# Substitutions in a minibinder against D-ribose pyranase

The target is D-ribose pyranase from Alphaproteobacteria.

Target sequence: MRKGRLLNGPLSGLLGGLGHSDRIMVTDAGWPIPDHLKYDLCLTHGIPRLKDVFSVIASELVIERVIVDAEMRNYGPEVHAEILKVVTAQGNAAEIVVDHEEHHVFKHHADRVKGIVRTGECIPYCNLLIVAGLAFTPPADRMAV

Starting binder sequence: QKLFGAKDMTAEEFAEFYKQFAKESGVDEETLVKFFARQNGMDPEEFRKEMKEIEERIKKRNQ

Modelled complex:
């Protein structure tokens, strides 16, 4: 058995293939997912919860930016607070940017992701876009030549 | 002026959220200040100043 928290083989493969600035989406149970992007973890209503899936992903992936579906704040304020707790628990928390986008803008990110991970979260609009960062620091303040 | 990244929060509502969030998360104060300052487009010291001013306003209101 693997030592880390991520035991799911397909999701392990997705995360292992991400480079700097690559994007994945983690969605509520109702998100329509094209088959070639589908990483379906949904078992039933509320299982797995968005926060648990995000926490496991964050344990395996360096995150530089999270875009939250802005409607989450209205429909699932407790879920929103749980997402912020996952972010602030990261070793690079002070470097992570959290943005909020209205759903009608947010949904267009699905055209530019490496995968879409569906959770069992049944509170609507509980969707995240995760932007992968670097595990090493690039040279700062380099001039373009 | 809305100083904090919660779209529908007043400054006083955000201060109450921040206080509760800090307690529940157990994250060190420096990390929380840096994180929320960045989300609000502030440097950490500006954020500390604004939060202190909000707390003083709430304290005077509740005396």
């Amino acid at each position: 058995m693997r030592k880390g928290r991520l035991l799911n083989g397909p999701l392990s493969g997705l995360l292992g293939g991400l480079g700097h600035s690559d994007r994945i989406m983690v969605t509520d149970a109702g998100w329509p997912i094209p088959d070639h992007l589908k990483y379906d973890l949904c078992l039933t209503h509320g299982i797995p919860r968005l926060k648990d899936v995000f926490s496991v992903i964050a344990s395996e992936l360096v995150i530089e930016r999270v875009i939250v579906d802005a409607e989450m704040r209205n429909y699932g304020p407790e879920v929103h607070a749980e997402i912020l707790k996952v972010v602030t628990a990261q070793g690079n928390a002070a470097e992570i940017v959290v943005d909020h986008e209205e759903h009608h803008v947010f949904k267009h990110h699905a055209d530019r992701v490496k995968g879409i991970v569906r959770t069992g979260e049944c509170i609507p609009y509980c969707n995240l876009l995760i932007v992968a960062g670097l595990a090493f620091t690039p040279p700062a303040d380099r001039m373009a030549v | 002026q809305k100083l904090f990244g919660a779209k529908d929060m007043t400054a006083e509502e955000f201060a109450e959220f921040y206080k509760q969030f800090a307690k529940e998360s157990g994250v060190d104060e420096e990390t929380l200040v840096k994180f929320f300052a960045r989300q609000n487009g502030m440097d950490p010291e500006e954020f500390r100043k604004e939060m202190k001013e909000i707390e003083e306003r709430i304290k005077k209101r509740n005396q």

All structures and binding outcomes here are computed predictions, and none has been measured.

## K7R

Does K7R compromise recognition of the target? No, predicted recognition is about the same, and the starting design remains the incumbent.

Lys7, in a binder loop, only grazes target Arg73. Arginine rests against that residue but brings two positive charges together, and binder Gln39 loses its hydrogen bond to the backbone of target Ile96. The added packing and these costs may roughly cancel.

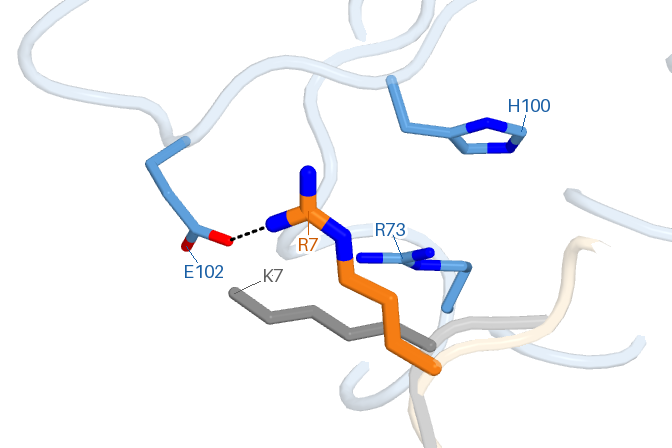
K7R beside target Arg73, His100 and Glu102, with the old side chain gray, the new one orange and target residues blue. Here and below, any dashes link polar atoms that lie close in one sampled model; some don't hold up in repeat predictions, and the text doesn't count them.

## Q39D

Does the Q39D variant lose or gain affinity relative to the incumbent? It is predicted to lose a great deal.

Gln39, in binder helix 2, hydrogen-bonds to the backbone of target Ile96 and Val98 and lies against Val98. With aspartate, no reliable binding arrangement emerges. Aspartate is shorter, charged and unable to donate a side-chain hydrogen bond, so it probably cannot pair with that backbone as an amide does.

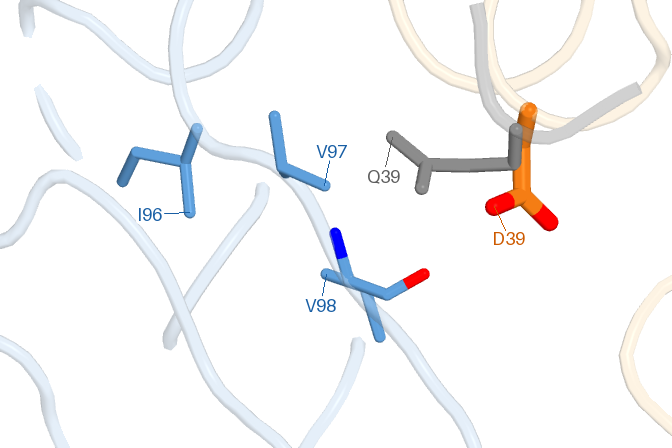
Q39D with target Ile96, Val97 and Val98.

## K7R/F35Y

K7R/F35Y would impair recognition of the target. True? True, predicted recognition is severely impaired.

Phe35, in binder helix 2, nestles against target Val87, Thr88 and Val98, but the variant cannot be placed with confidence. Since K7R alone changes little, tyrosine is the likely cause. Its hydroxyl may be hard to accommodate in this largely nonpolar patch.

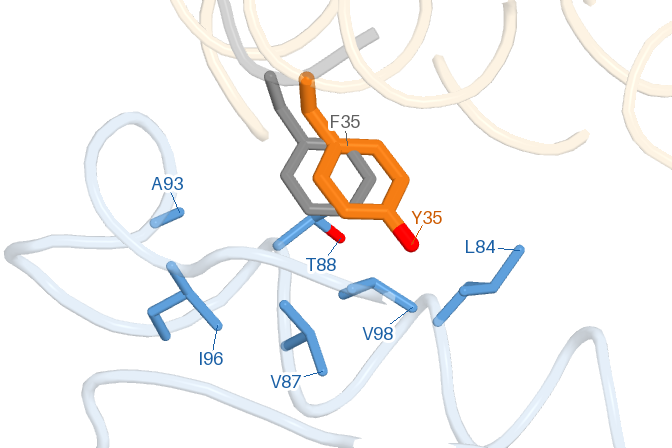
F35Y among target Leu84, Val87, Thr88 and Val98.

## D8T/F21D

Does D8T/F21D compromise recognition? Yes, modelled recognition is far worse.

The binder's loop residue Asp8 only brushes target Asn74, whereas Phe21 in helix 1 covers target Leu84, Lys85 and Thr88. The variant yields no convincing complex. Trading that ring for a small charged group is the likelier problem, although neither substitution is tested alone.

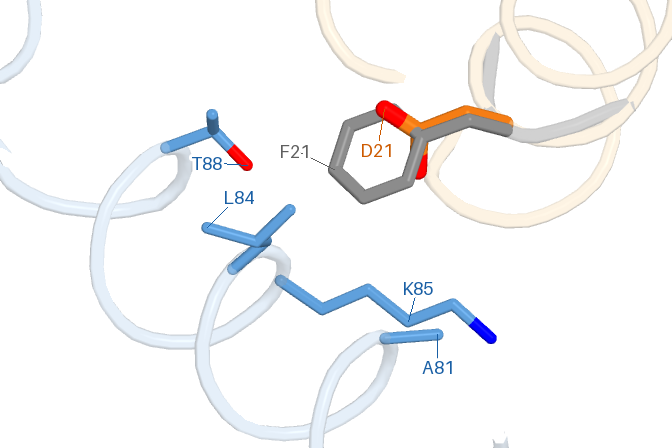
F21D laid onto the earlier design's pose, near target Ala81, Leu84, Lys85 and Thr88.

## R38Y/Q39Y

Is affinity lost or gained with R38Y/Q39Y? Predicted affinity falls sharply.

In the incumbent's helix 2, Arg38 skims target Ala94 through Val97, and Gln39 bonds to the target backbone. With two tyrosines there, the binder has no dependable placement. Loss of the amide could explain this, as could crowding by the rings.

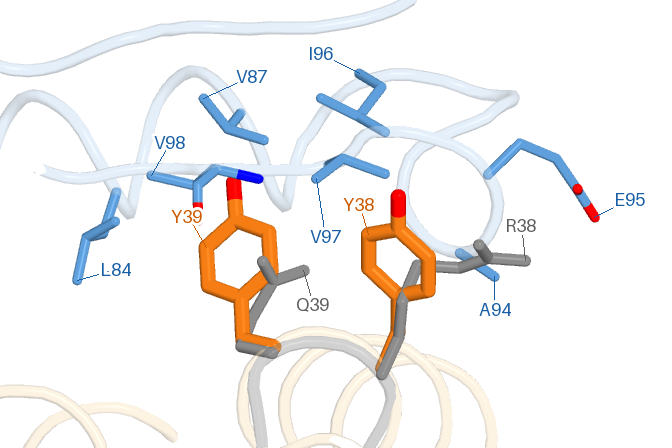
R38Y/Q39Y laid onto the earlier design's pose, with target Leu84, Val87 and Ala94 through Val98.

## L32E

Is it true that L32E would impair recognition? It is, and the predicted damage is large.

Leu32, in binder helix 2, leans on target Thr88, and the glutamate variant has no trustworthy bound structure. Leucine can shelter threonine's methyl group, while a carboxylate would probably pay a penalty for being partly removed from water.

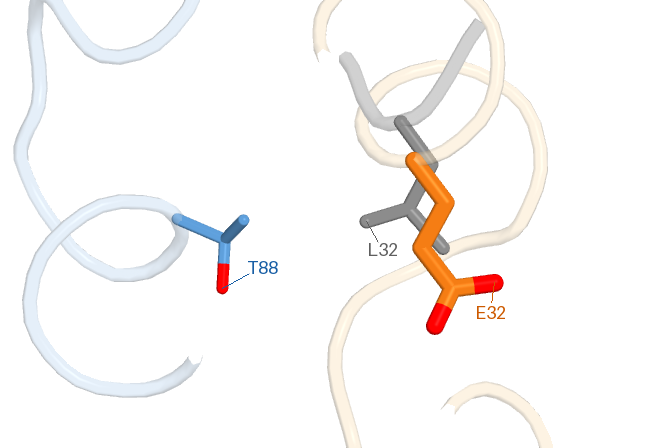
L32E next to target Thr88.

## F35L

Does F35L compromise recognition of the target? Yes, predicted recognition is badly compromised.

Leucine keeps binder position 35 hydrophobic, yet the binder no longer docks convincingly. Hydrophobicity alone seems insufficient: spanning target Val87, Thr88 and Val98 may take the reach and flat face of phenylalanine.

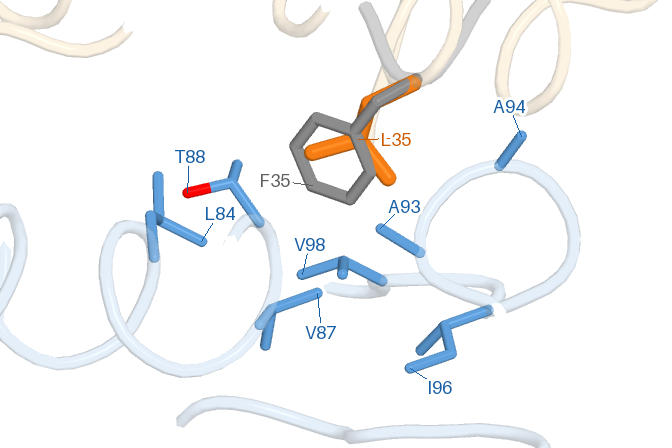
F35L among target Leu84, Val87, Thr88 and Val98.

## E24W

Does the E24W variant lose or gain affinity? It gains predicted affinity and becomes the incumbent.

Glu24, in binder helix 1, forms a salt bridge with target Lys85. Tryptophan gives this up and lies across Ala81, Glu82 and Lys85 on the target helix. Binder Phe21 picks up target Ala81, while both it and binder Leu32 lose their packing against target Thr88. The broad ring apparently outweighs these losses, perhaps because exposed salt bridges contribute little in water.

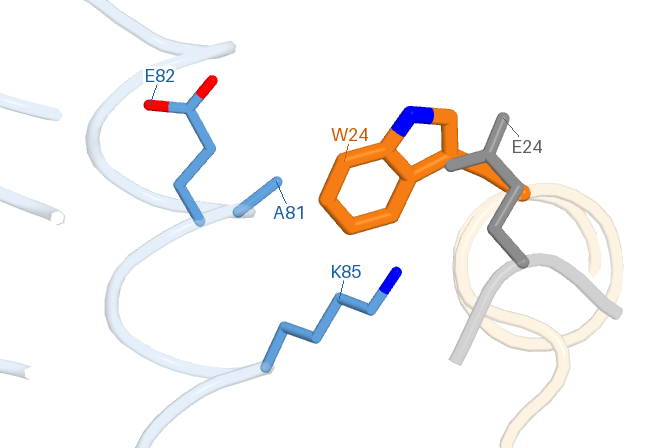
E24W with target Ala81, Glu82 and Lys85.

## V27N/R38H

V27N/R38H would impair recognition. True? True, modelled recognition is impaired.

In a binder loop, Asn27 replaces valine's packing against target Thr88 with a hydrogen bond. In helix 2, His38 settles onto target Ala94, Glu95 and Val97, which arginine only skims. Binder Phe21 also trades target Ala81 for Thr88. These contacts do not readily explain the decline, though the new hydrogen bond may not repay the cost of stripping water from asparagine.

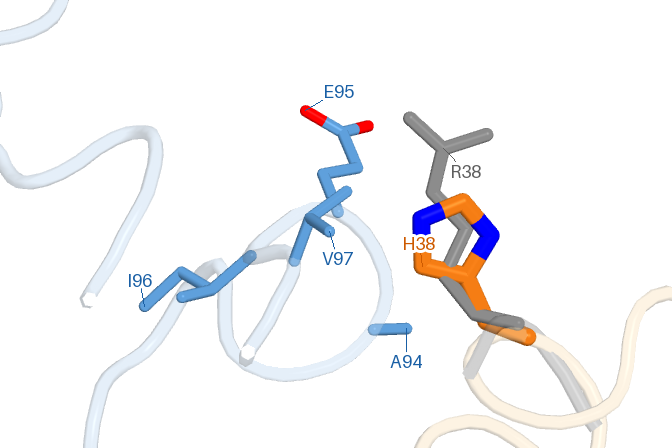
R38H alongside target Ala94, Glu95, Ile96 and Val97.

## S25A/Q39N

Does S25A/Q39N compromise recognition? No, predicted recognition improves, and both substitutions are carried forward.

Ala25, in binder helix 1, grazes target Lys85 just as serine does. Binder Asn39 keeps the hydrogen bonds to the backbone of target Ile96 and Val98. Binder Phe21 and Leu32 regain target Thr88, with Phe21 leaving target Ala81. Alanine may stabilize the helix, and the shorter amide may lose less freedom on binding, but their contributions cannot be separated.

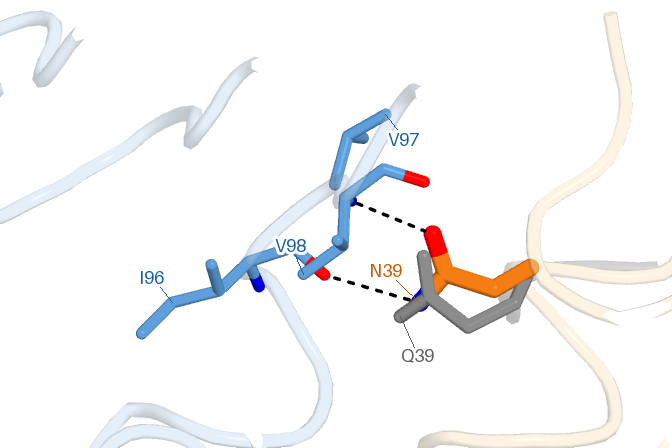
Q39N with target Ile96, Val97 and Val98.

## F35Y

Does F35Y by itself lose or gain affinity relative to the incumbent? It suffers a large predicted loss.

Binder Phe35 fits against target Val87, Thr88 and Val98, and adding a hydroxyl leaves no credible complex. This isolates the substitution suspected in K7R/F35Y. The site probably lacks either room or a hydrogen-bonding partner for the extra oxygen.

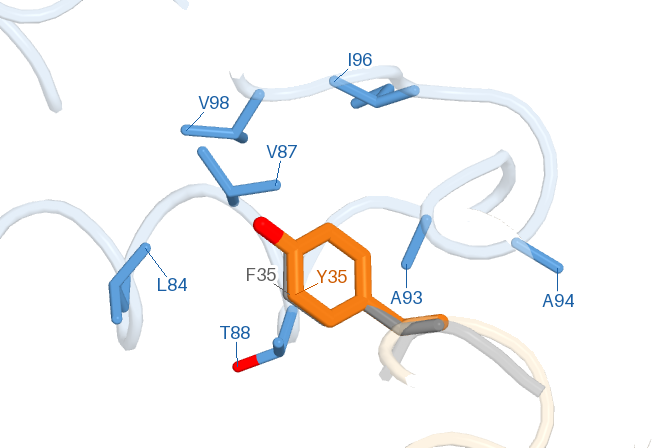
F35Y near target Leu84, Val87, Thr88, Ile96 and Val98.

## F35G

Is it true that F35G would impair recognition? Yes, predicted recognition deteriorates greatly.

Glycine removes the binder side chain that bridges target Val87, Thr88 and Val98, and the bound arrangement becomes uncertain. It would be expected to leave a cavity and may also loosen helix 2.

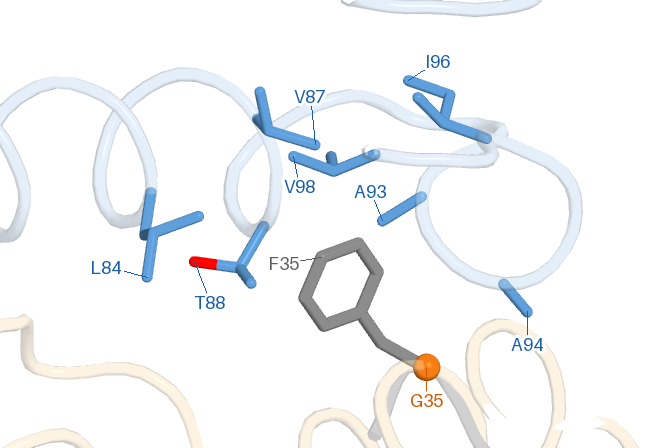
F35G laid onto the earlier design's pose, among target Leu84, Val87, Thr88 and Val98.

## Q1H/L32S

Does Q1H/L32S compromise recognition of the target? Yes, the modelled loss is severe.

Gln1, at the binder's tip, has no lasting contact with the target, while Leu32 meets target Thr88. The variant cannot be positioned reliably. Small, polar serine is the stronger suspect, consistent with L32E, but it is not tested separately.

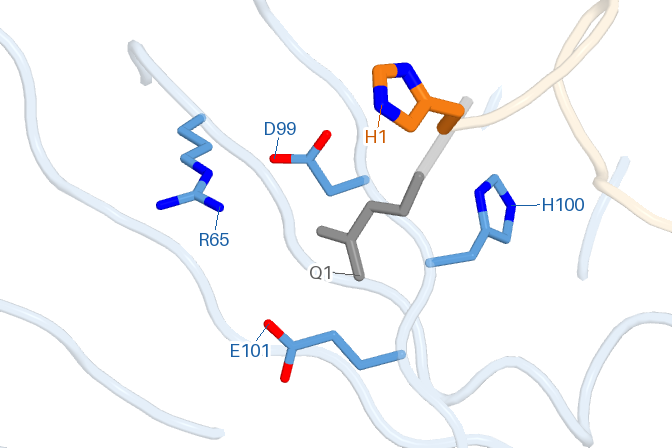
Q1H laid onto the earlier design's pose, with target Arg65, Asp99, His100 and Glu101.

## A6G/D8G

Is affinity lost or gained with A6G/D8G? Predicted affinity rises, and this variant takes over as the incumbent.

In the binder's opening loop, position 6 gives up its packing against target Arg73, while position 8 goes from no stable contact to brushing that arginine. The contacts do not account for the gain. Glycine may let the loop adopt backbone angles that other residues disfavor.

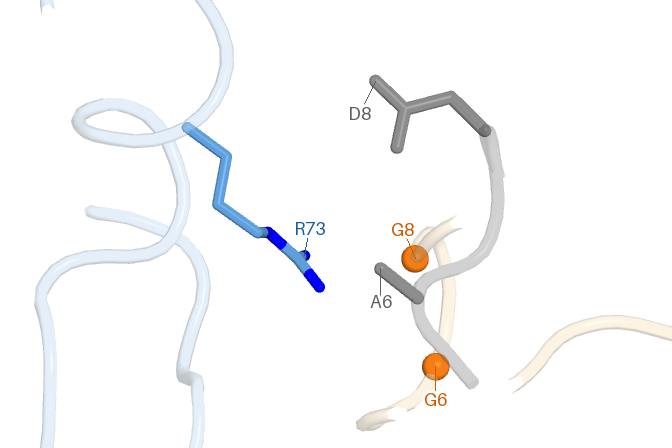
A6G/D8G near target Arg73, with the old binder laid onto the new pose.

## K7F

K7F would impair recognition. True? Not true; predicted recognition improves, and Phe7 joins the incumbent.

By this stage binder Lys7 lies against target Glu102 and forms a salt bridge with it. Phenylalanine instead covers target Leu84 and His100, taking over from binder Phe4. The backbone of binder Gly6 gains hydrogen bonds to target Arg73 and His100, and binder Phe35 reaches target Leu84. The ring plausibly anchors the loop where its backbone can engage the target.

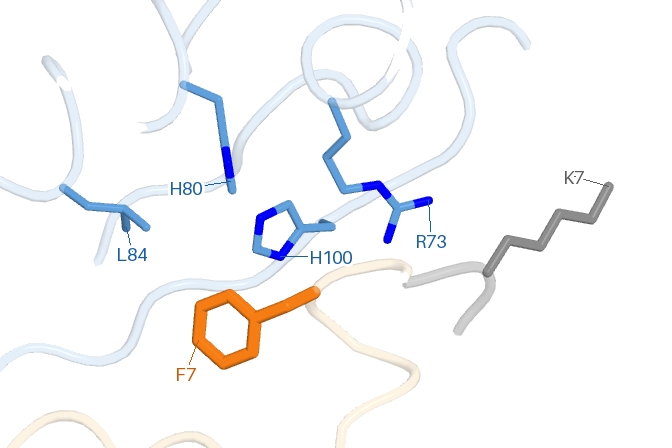
K7F with target Arg73, His80, Leu84 and His100, the old binder laid onto the new pose.

## A25L

Does A25L compromise recognition? Yes, computed recognition is much poorer.

Ala25, in binder helix 1, only just reaches target Lys85, and with leucine no well-defined complex is found. A light contact need not mean spare room. Serine and alanine both fit, so leucine's bulk may disturb the interface or the binder's own fold.

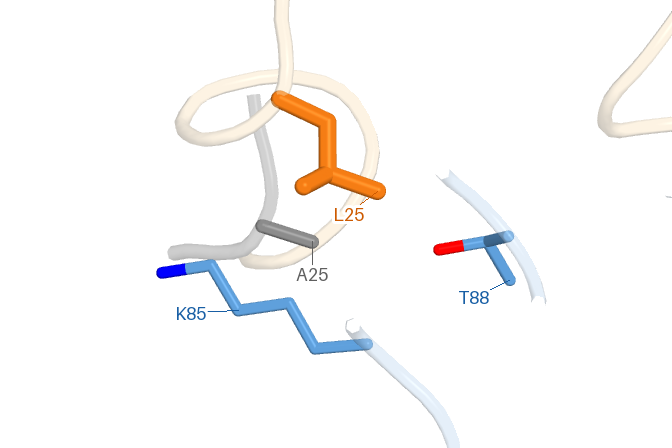
A25L beside target Lys85 and Thr88.

## F7Y/K34R

Does the F7Y/K34R variant lose or gain affinity? It loses predicted affinity.

Binder Tyr7 still covers target Leu84 and His100, and Arg34 in helix 2 rests on target Ala94 as lysine does. The unchanged contacts leave the loss unexplained. Partial burial of the hydroxyl is one possibility, but either substitution could be responsible.

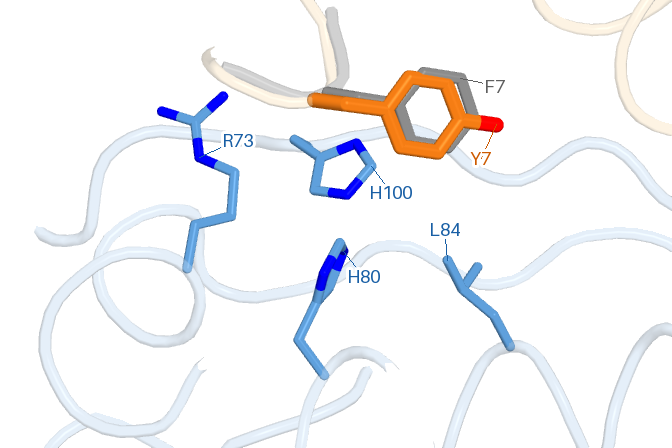
F7Y with target Arg73, His80, Leu84 and His100.

## F7R/A15V

Is it true that F7R/A15V would impair recognition? It is; predicted recognition weakens.

Binder Arg7 leaves target Leu84 and His100 to lie against the like-charged target Arg73. Binder Phe4 returns to His100, but the Gly6 backbone loses its hydrogen bond to that histidine. Position 15, in helix 1, has no persistent target contact either way, so the loop substitution is the likelier cause.

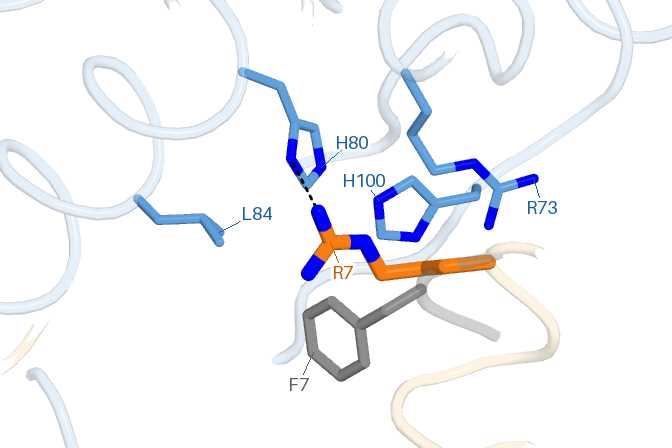
F7R with target Arg73, His80, Leu84 and His100.

## Q1E/A22K

Does Q1E/A22K compromise recognition of the target? No, predicted recognition is essentially unaffected, and the incumbent stays.

Neither binder position 1, at the terminus, nor position 22, in helix 1, holds a contact with the target before or after. Both new charges probably remain in water.

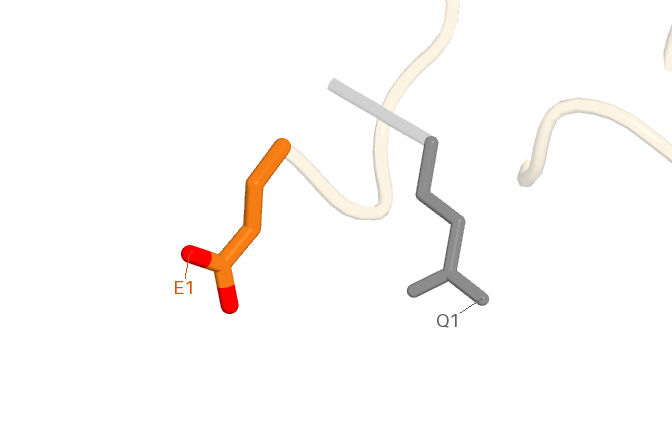
Q1E with the old binder laid onto the new pose and no target residue close enough to draw.

## The final design

The best design overall is the K7F variant, which carries A6G/K7F/D8G/E24W/S25A/Q39N. It is predicted to bind far better than the starting design, and its interface is modelled with confidence.

Final binder sequence: QKLFGGFGMTAEEFAEFYKQFAKWAGVDEETLVKFFARNNGMDPEEFRKEMKEIEERIKKRNQ

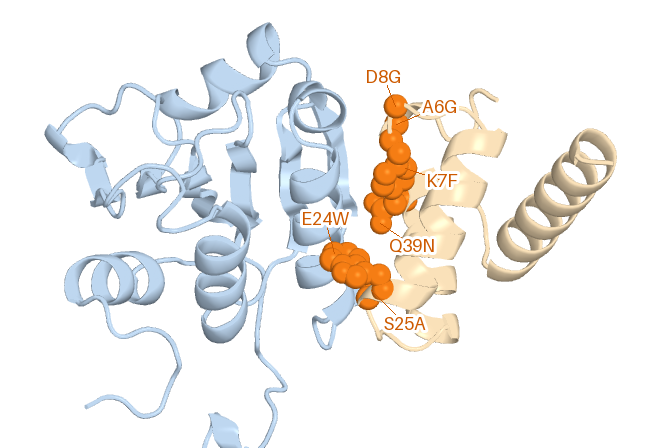
The whole final complex, with the target pale blue, the binder pale orange and side chains that differ from the start as orange spheres.

## What this target wants from a binder

The predictions favor nonpolar cover for the target helix around Leu84, Val87 and Thr88, supplied by binder Phe17, Phe21, Val27, Leu32 and Phe35. Position 35 appears especially exacting, since tyrosine, leucine and glycine all fare far worse than phenylalanine. Two more binder rings are preferred to the salt bridges they replace: Trp24 over target Ala81, Glu82 and Lys85, and Phe7 over target Leu84 and His100.

The favored polar contacts involve backbone. An amide at binder position 39 pairs with the backbone of target Ile96 and Val98, and the backbone of binder Gly6 bonds to target Arg73 and His100. Asn39 with Ala25, and Gly6 with Gly8, are supported only as pairs.

The predictions argue against acidic residues at binder positions 32 and 39 and against bulk at 25. Combined substitutions also cast doubt on aspartate at 21, serine at 32, tyrosine at 39, and arginine or tyrosine in place of Phe7. Positions 1 and 22 appear to tolerate charge, with no predicted benefit.